# Reading a minibinder interface on Streptococcus Prp

A cysteine, with a histidine nearby, distinguishes this site on Prp, the ribosomal processing cysteine protease of Streptococcus.

Target sequence: MIQAIFTKDASGWSEMTITGHAGSGEYGFDVICASVSMLALNFANSVEAMTQKMPQVEMVDDGGYLVIQKPHNLTKADDTVWQTLFESVVIGLENLAENESDYVATPVIRQCSTKGKTHD

The starting minibinder, 80 residues long: SRKEFIRRAVENAGKLSPSLTAALDKRIADKDLSPETRARIAALSPEQKARLRRFLFSFFLFSGIPLQEAVEEFFEIFPN

Folding the sequences together gives this model.
């Protein structure tokens, strides 16, 4: 099962983590693996092409593990590009999870906030 | 066929960004690959290495298949 976790802080989207495997064997799941990878590839490529900033990327092979983190010191314009492109990935993975629920879990949205603080 | 689908998908995929390339190269370097497989990878042209990276990222990363088997499959699909 592939699982995406999208992290949001006070400034907006900051990190995506995609883990897991679509399954074993050679049928149907190749397309799902490729679809998830293409969303991540297009995101990272687009960020670098449009902002000239490199996101931080980490991969681990044992569990299917990809992390893409926002570069530091983005300008306001570059941050808007990052946020827009990030939202596109969120939409794509939510759609994929809805249509391929046997292989892709519903994405989790993680909010980073100060623990114990309340507003209103 | 599956092989034809993979060939077309890899050939039509965009280049990996420098950040994705660096992360994938680091992952490949730190793996249990046979000496023969390492030698075949080292012998690849820059364009053939870019193709290997696109294949591994697109079809291997979330597949659950060991890297050695994925690289062996790459050479069957792209025998060059």
């Amino acid at each position: 099962m592939i699982q995406a976790i999208f992290t949001k802080d006070a400034s907006g989207w900051s990190e995506m983590t995609i883990t897991g495997h679509a399954g074993s064997g050679e049928y149907g799941f190749d397309v799902i693996c490729a679809s998830v990878s293409m969303l991540a590839l297009n995101f990272a490529n687009s960020v670098e092409a449009m902002t000239q900033k490199m996101p931080q990327v980490e991969m681990v092979d044992d569990g299917g593990y990809l992390v893409i983190q926002k570069p530091h010191n983005l300008t306001k314009a570059d941050d808007t590009v990052w946020q827009t492109l990030f939202e596109s990935v969120v939409i794509g993975l939510e759609n994929l999870a809805e249509n391929e629920s046997d292989y892709v879990a519903t994405p989790v949205i993680r909010q980073c906030s100060t623990k114990g603080k309340t507003h209103d | 066929s599956r092989k034809e689908f993979i060939r077309r998908a890899v050939e039509n995929a965009g280049k990996l960004s420098p950040s994705l390339t660096a992360a994938l190269d680091k992952r490949i370097a730190d793996k249990d690959l046979s000496p023969e497989t390492r030698a075949r990878i080292a012998a690849l042209s820059p364009e053939q290495k870019a193709r290997l990276r696109r294949f591994l990222f697109s079809f291997f990363l979330f597949s659950g298949i060991p890297l050695q088997e994925a690289v062996e499959e790459f050479f069957e699909i792209f025998p060059n």

Every structure and every verdict on binding here comes from computation, not from experiment.

## L to V at position 24, K to G at position 31

Binder L24 rests against target M59, and K31 against target D61. What happens when both shrink?

Prediction: The variant outperforms the start in silico and becomes the current lead. V24 still reaches target M59, while G31 makes no lasting contact. Binder S17 gains a hydrogen bond to target N45, and binder L61 meets target M59. The benefit may be indirect, and neither edit can claim it alone.

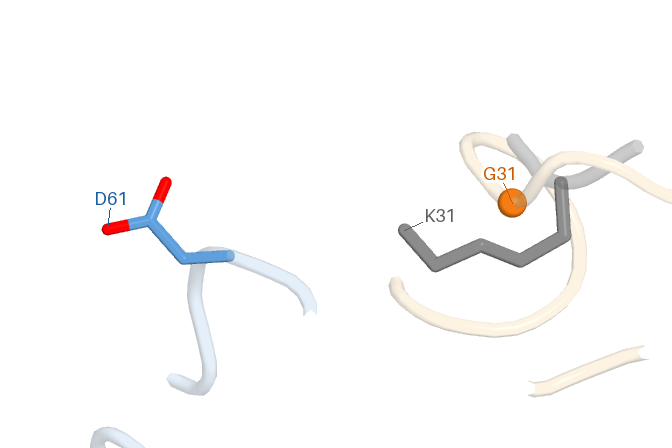
K to G at position 31 near target D61, with the old side chain gray, the new residue orange and the target blue. These views use one predicted model apiece and draw its polar contacts as dashes; the discussion ignores those that don't recur across predictions.

## P to K at position 18

Binder P18 only grazes target E48 and M54. Does a long, positive side chain matter here?

Prediction: The ranking is about level, so proline stays. K18 contacts target M54 and forms a backbone hydrogen bond to target E48, with no evident benefit.

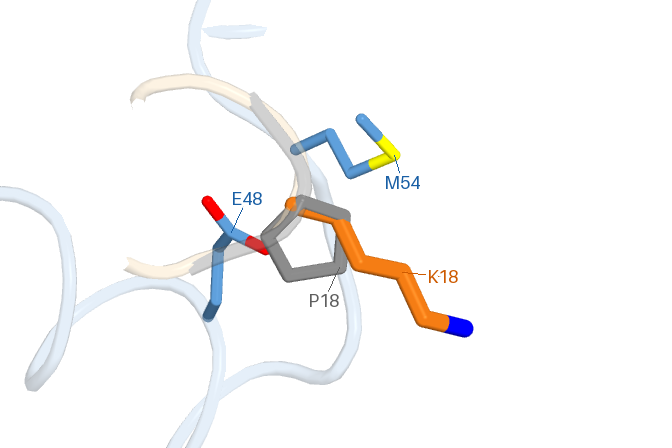
P to K at position 18, beside target E48 and M54.

## S to L at position 58

In binder helix 4, S58 lightly brushes target C33, A34 and S37. How does leucine fare?

Prediction: It ranks far higher and is carried forward. L58 settles against target M38, and binder P18 now rests on target M54. Leucine probably covers a hydrophobic patch that serine leaves open.

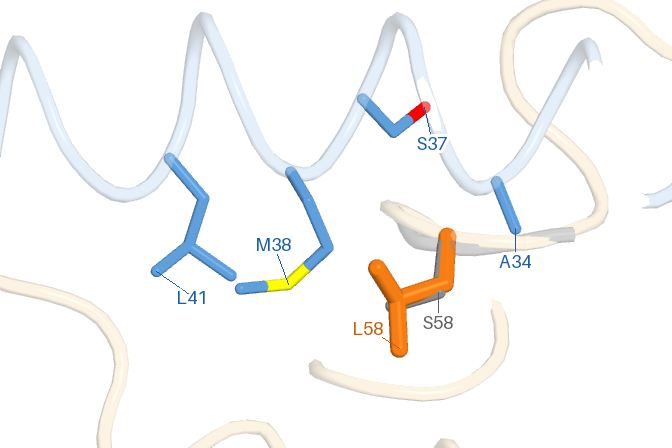
S to L at position 58, among target A34, S37, M38 and L41.

## L to V at position 61, A to L at position 70

Binder loop residue L61 touches target M59 and L66 and shares a backbone hydrogen bond with target G64. Binder A70, in helix 5, has no stable target partner. What do these hydrophobic swaps do?

Prediction: The pair underperforms in silico. V61 keeps the bond and target M59 but loses target L66, while L70 stays off the interface. Valine may be too short, though an effect of L70 on the fold is also possible.

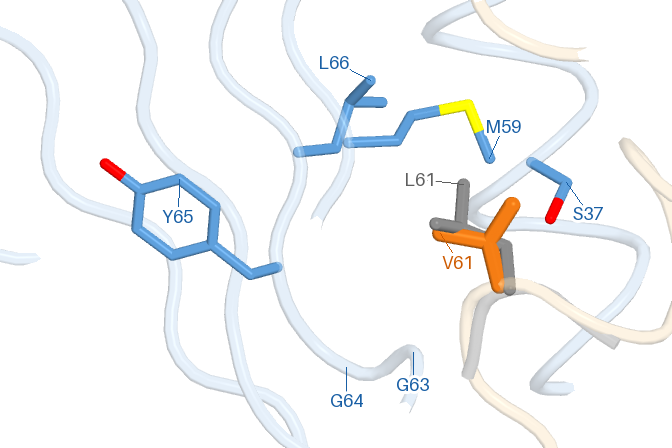
L to V at position 61, near target M59, G64 and L66.

## S to Q at position 17, L to H at position 58

Binder loop residue S17 hydrogen-bonds to target N45 and E48, and L58 covers target M38. How do glutamine and histidine compare?

Prediction: They rank far lower. Q17 keeps its packing and backbone bond but loses both side-chain hydrogen bonds. H58 touches target M38 and L41, placing a polar ring on a greasy surface. Either change could be costly.

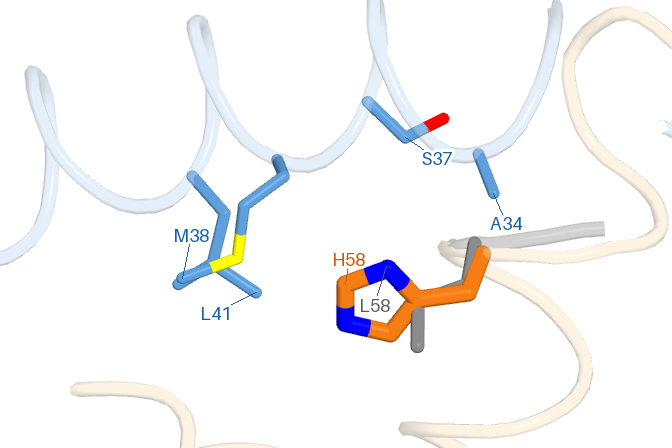
L to H at position 58, facing target M38 and L41.

## R to Y at position 2

In the current lead, R2 of helix 1 lies against target F29. What does an aromatic ring do there?

Prediction: Tyrosine ranks lower. It still touches target F29, but hydrogen bonds disappear between binder S17 and target N45, and between binder L61 and target G64. The local contacts do not explain the drop.

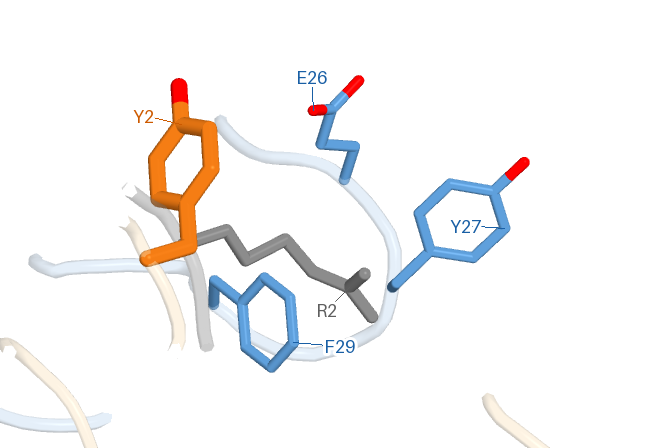
R to Y at position 2, near target E26, Y27 and F29.

## S to A at position 19

Binder S19, in helix 2, hydrogen-bonds to target E48 through both backbone and side chain, and touches target M54 and P55. Does its hydroxyl matter?

Prediction: Alanine underperforms in silico. A19 retains the backbone bond and target P55, losing the side-chain bond and target M54. The hydroxyl likely helps by pairing with the glutamate's carboxylate.

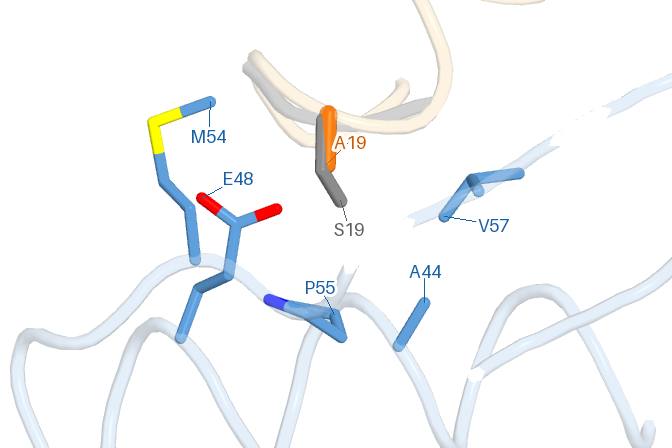
S to A at position 19, beside target E48, M54 and P55.

## K to N at position 15, R to N at position 27

Binder K15 makes a backbone hydrogen bond to target N45, while R27 leans on target M59. What follows when both become neutral amides?

Prediction: This variant ranks higher and becomes the current lead. N15 preserves the backbone bond. N27 touches target D61 and hydrogen-bonds to the backbone of target V60 and D61. A short amide plausibly suits that loop, although the two edits are not tested separately.

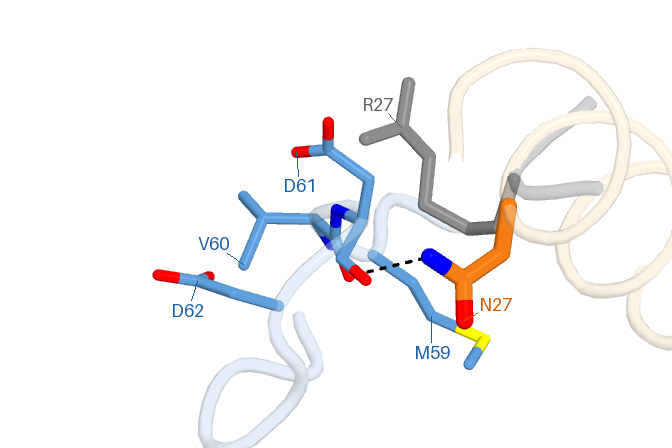
R to N at position 27, along target M59, V60, D61 and D62.

## F to G at position 60

Binder F60, at the end of helix 4, contacts target G63. What if the whole side chain goes?

Prediction: The rank hardly moves, and the current lead keeps F60. G60 has no persistent target contact, suggesting that the ring adds little.

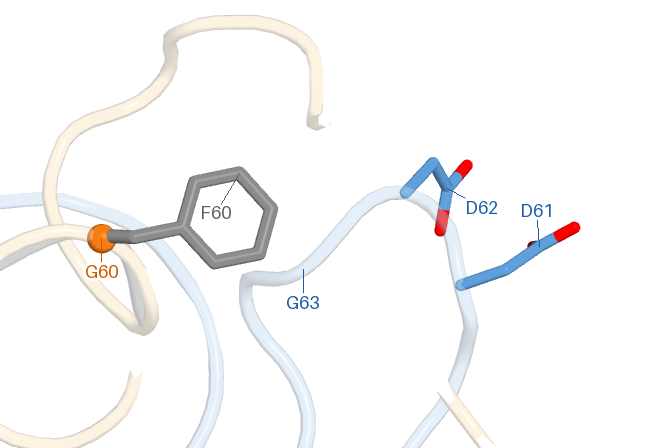
F to G at position 60, near target D61, D62 and G63.

## R to L at position 2, S to R at position 19

Binder R2 now forms a salt bridge with target D30, and S19 bonds to target E48. What comes of relocating the positive charge?

Prediction: The variant ranks far lower. Its placement on the target is too uncertain to read any contacts. Removing a salt bridge while crowding a small polar site might be responsible.

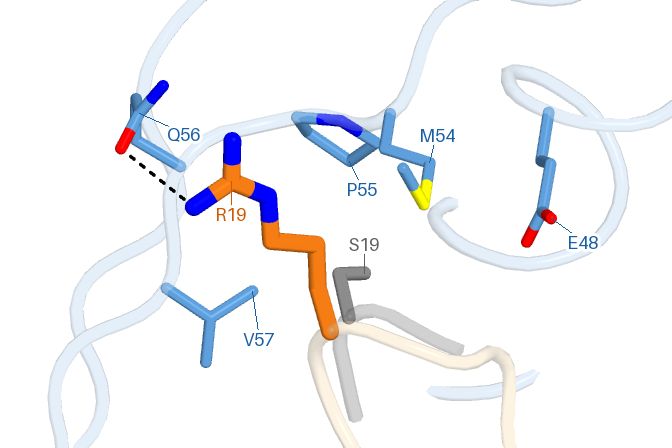
S to R at position 19, with target E48, M54 and P55.

## L to W at position 20, G to S at position 64

Binder L20, in helix 2, sits among target L41, A44 and V57. Binder G64, in a loop, makes a backbone hydrogen bond to target H21. How does added bulk play out?

Prediction: It underperforms in silico by a wide margin. W20 additionally reaches target M59, L66 and I68, and S64 touches target H21 and bonds to the backbone of target G23. However, binder S17 loses its backbone bond to target N45 and its packing on target N45 and E48. Tryptophan may wedge that loop away, though S64 could share the blame.

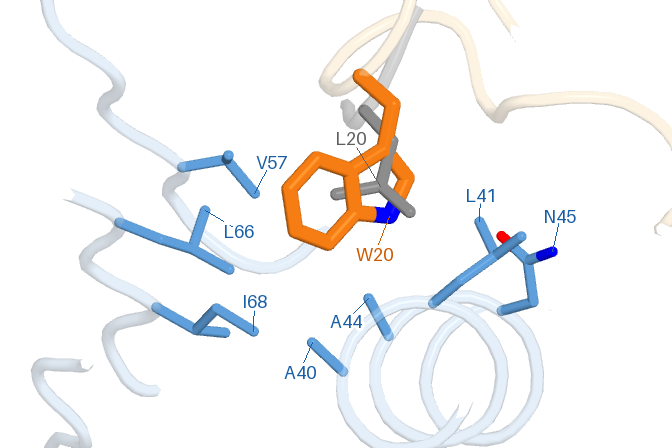
L to W at position 20, among target L41, A44, V57, L66 and I68.

## L to V at position 58, F to G at position 60

Binder L58 touches target S37 and M38 and shares a backbone bond with target A34, while F60 meets target G63. Where does trimming both leave the design?

Prediction: It roughly ties with the current lead, which stands. V58 contacts target A34 and M38 and makes a backbone bond to target S37, while G60 has no stable partner. Valine apparently covers enough of the methionine.

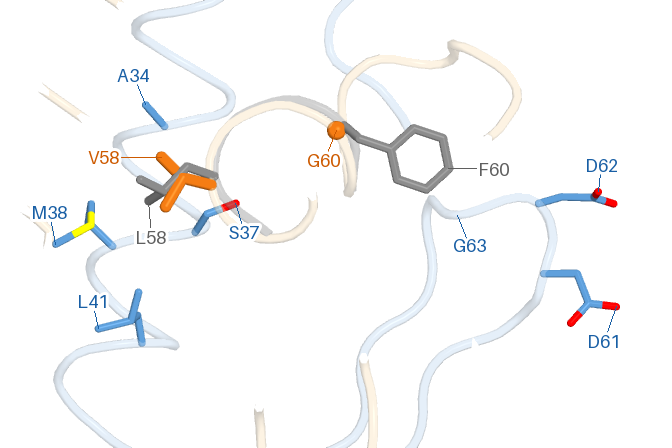
L to V at position 58 and F to G at position 60, with target A34, S37, M38 and G63.

## L to F at position 58, F to M at position 60

Again binder L58 starts on target S37 and M38, and F60 on target G63. What about a ring at the first position and a flexible chain at the second?

Prediction: A far lower rank results. F58 spreads across target A34, S37, M38 and L41, and M60 finds no lasting contact. Neighboring binder F57 loses target A40 and M59, so the new ring may be crowding it.

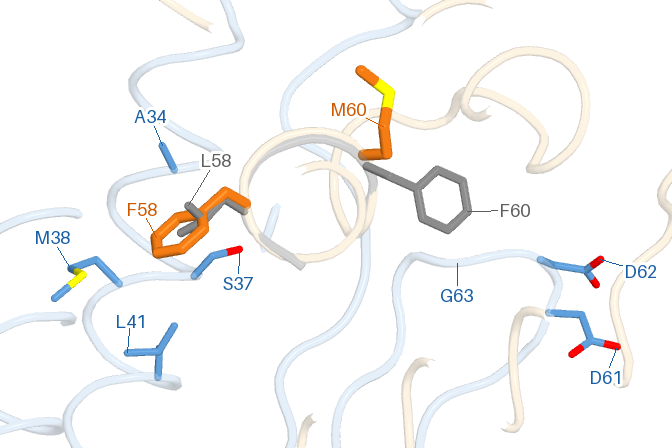
L to F at position 58 and F to M at position 60, with target M38, L41 and G63.

## R to N at position 2, F to M at position 57

Binder R2 pairs with target D30, and F57, in helix 4, lies across target S37, A40, L41, M59 and L66. How do asparagine and methionine serve?

Prediction: Together they underperform in silico. N2 touches target Y27, and the salt bridge is gone. M57 keeps a backbone bond to target S37 but packs only against target L41 and M59. Both lost charge pairing and thinner packing are plausible causes.

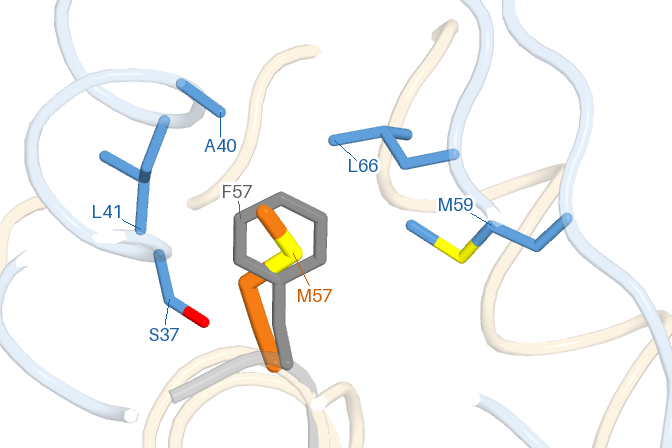
F to M at position 57, among target S37, A40, L41, M59 and L66.

## D to R at position 30, L to F at position 58

Binder D30, in helix 2, skims target D61, while L58 rests on target S37 and M38. What does a charge reversal do alongside phenylalanine?

Prediction: The variant ranks lower. R30 still only skims target D61. F58 again extends to target L41, and binder F57 again loses target A40, which fits the idea of crowding without isolating it.

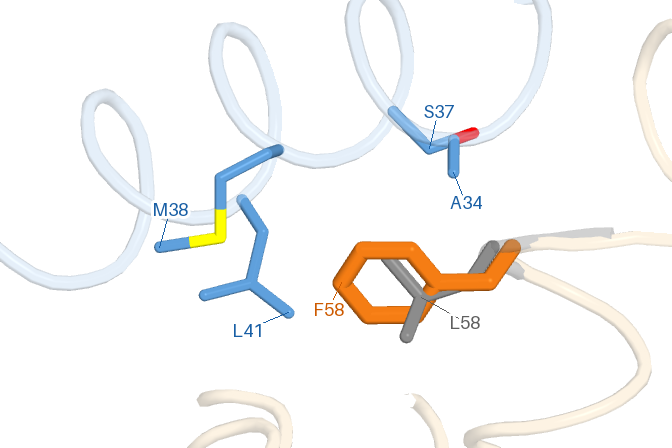
L to F at position 58, against target A34, S37, M38 and L41.

## F to L at position 5, F to K at position 62

Binder F5, in helix 1, touches target V31. Binder loop residue F62 nestles among target I2, I18, C33, V36 and G64, with a backbone bond to target A22. What happens when both rings are replaced?

Prediction: The design ranks far lower. L5 shifts to target Y27, and K62 leaves the pocket for a salt bridge with target D30. Binder L58 also loses its backbone bond to target A34. The new charge pair probably cannot repay an emptied hydrophobic pocket, though L5 may contribute.

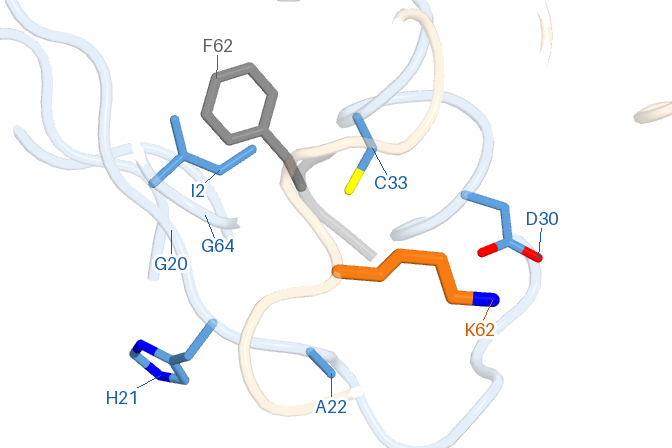
F to K at position 62, with target I2, A22, D30 and C33.

## What this target asks of a binder

The best design overall ranks far higher than the start. It carries K to N at position 15, L to V at position 24, R to N at position 27, K to G at position 31 and S to L at position 58.

Its sequence: SRKEFIRRAVENAGNLSPSLTAAVDKNIADGDLSPETRARIAALSPEQKARLRRFLFLFFLFSGIPLQEAVEEFFEIFPN

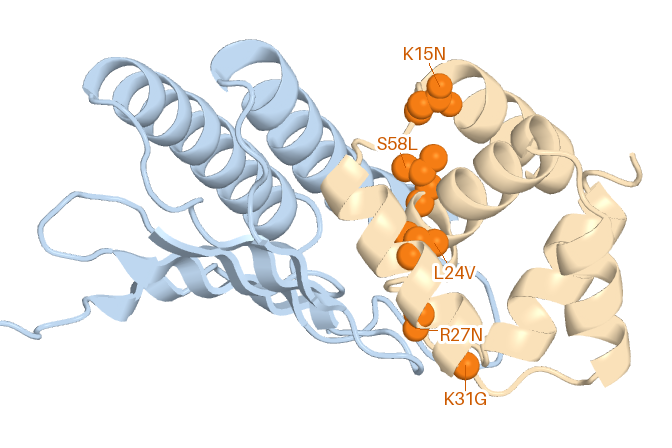
The final complex, with the target pale blue, the binder pale orange and side chains that differ from the start as orange spheres.

The predictions favor a hydrophobic center of well-matched sizes. The clearest case is binder position 58, where leucine, or apparently valine, covers target M38. Paired edits also support keeping binder F57 over target L41 and M59, F62 in the pocket by target C33, and leucines at positions 20 and 61.

Around that center, they favor specific polar partners: binder S17 and S19 for target N45 and E48, N27 for the backbone of target V60 and D61, and R2 near target D30. Binder positions 18 and 60 look more tolerant.

They argue against rings at position 58, tryptophan at 20, lysine at 62 and loss of either serine hydroxyl. Extra contacts from a larger side chain are not expected to strengthen binding if its neighbors are displaced.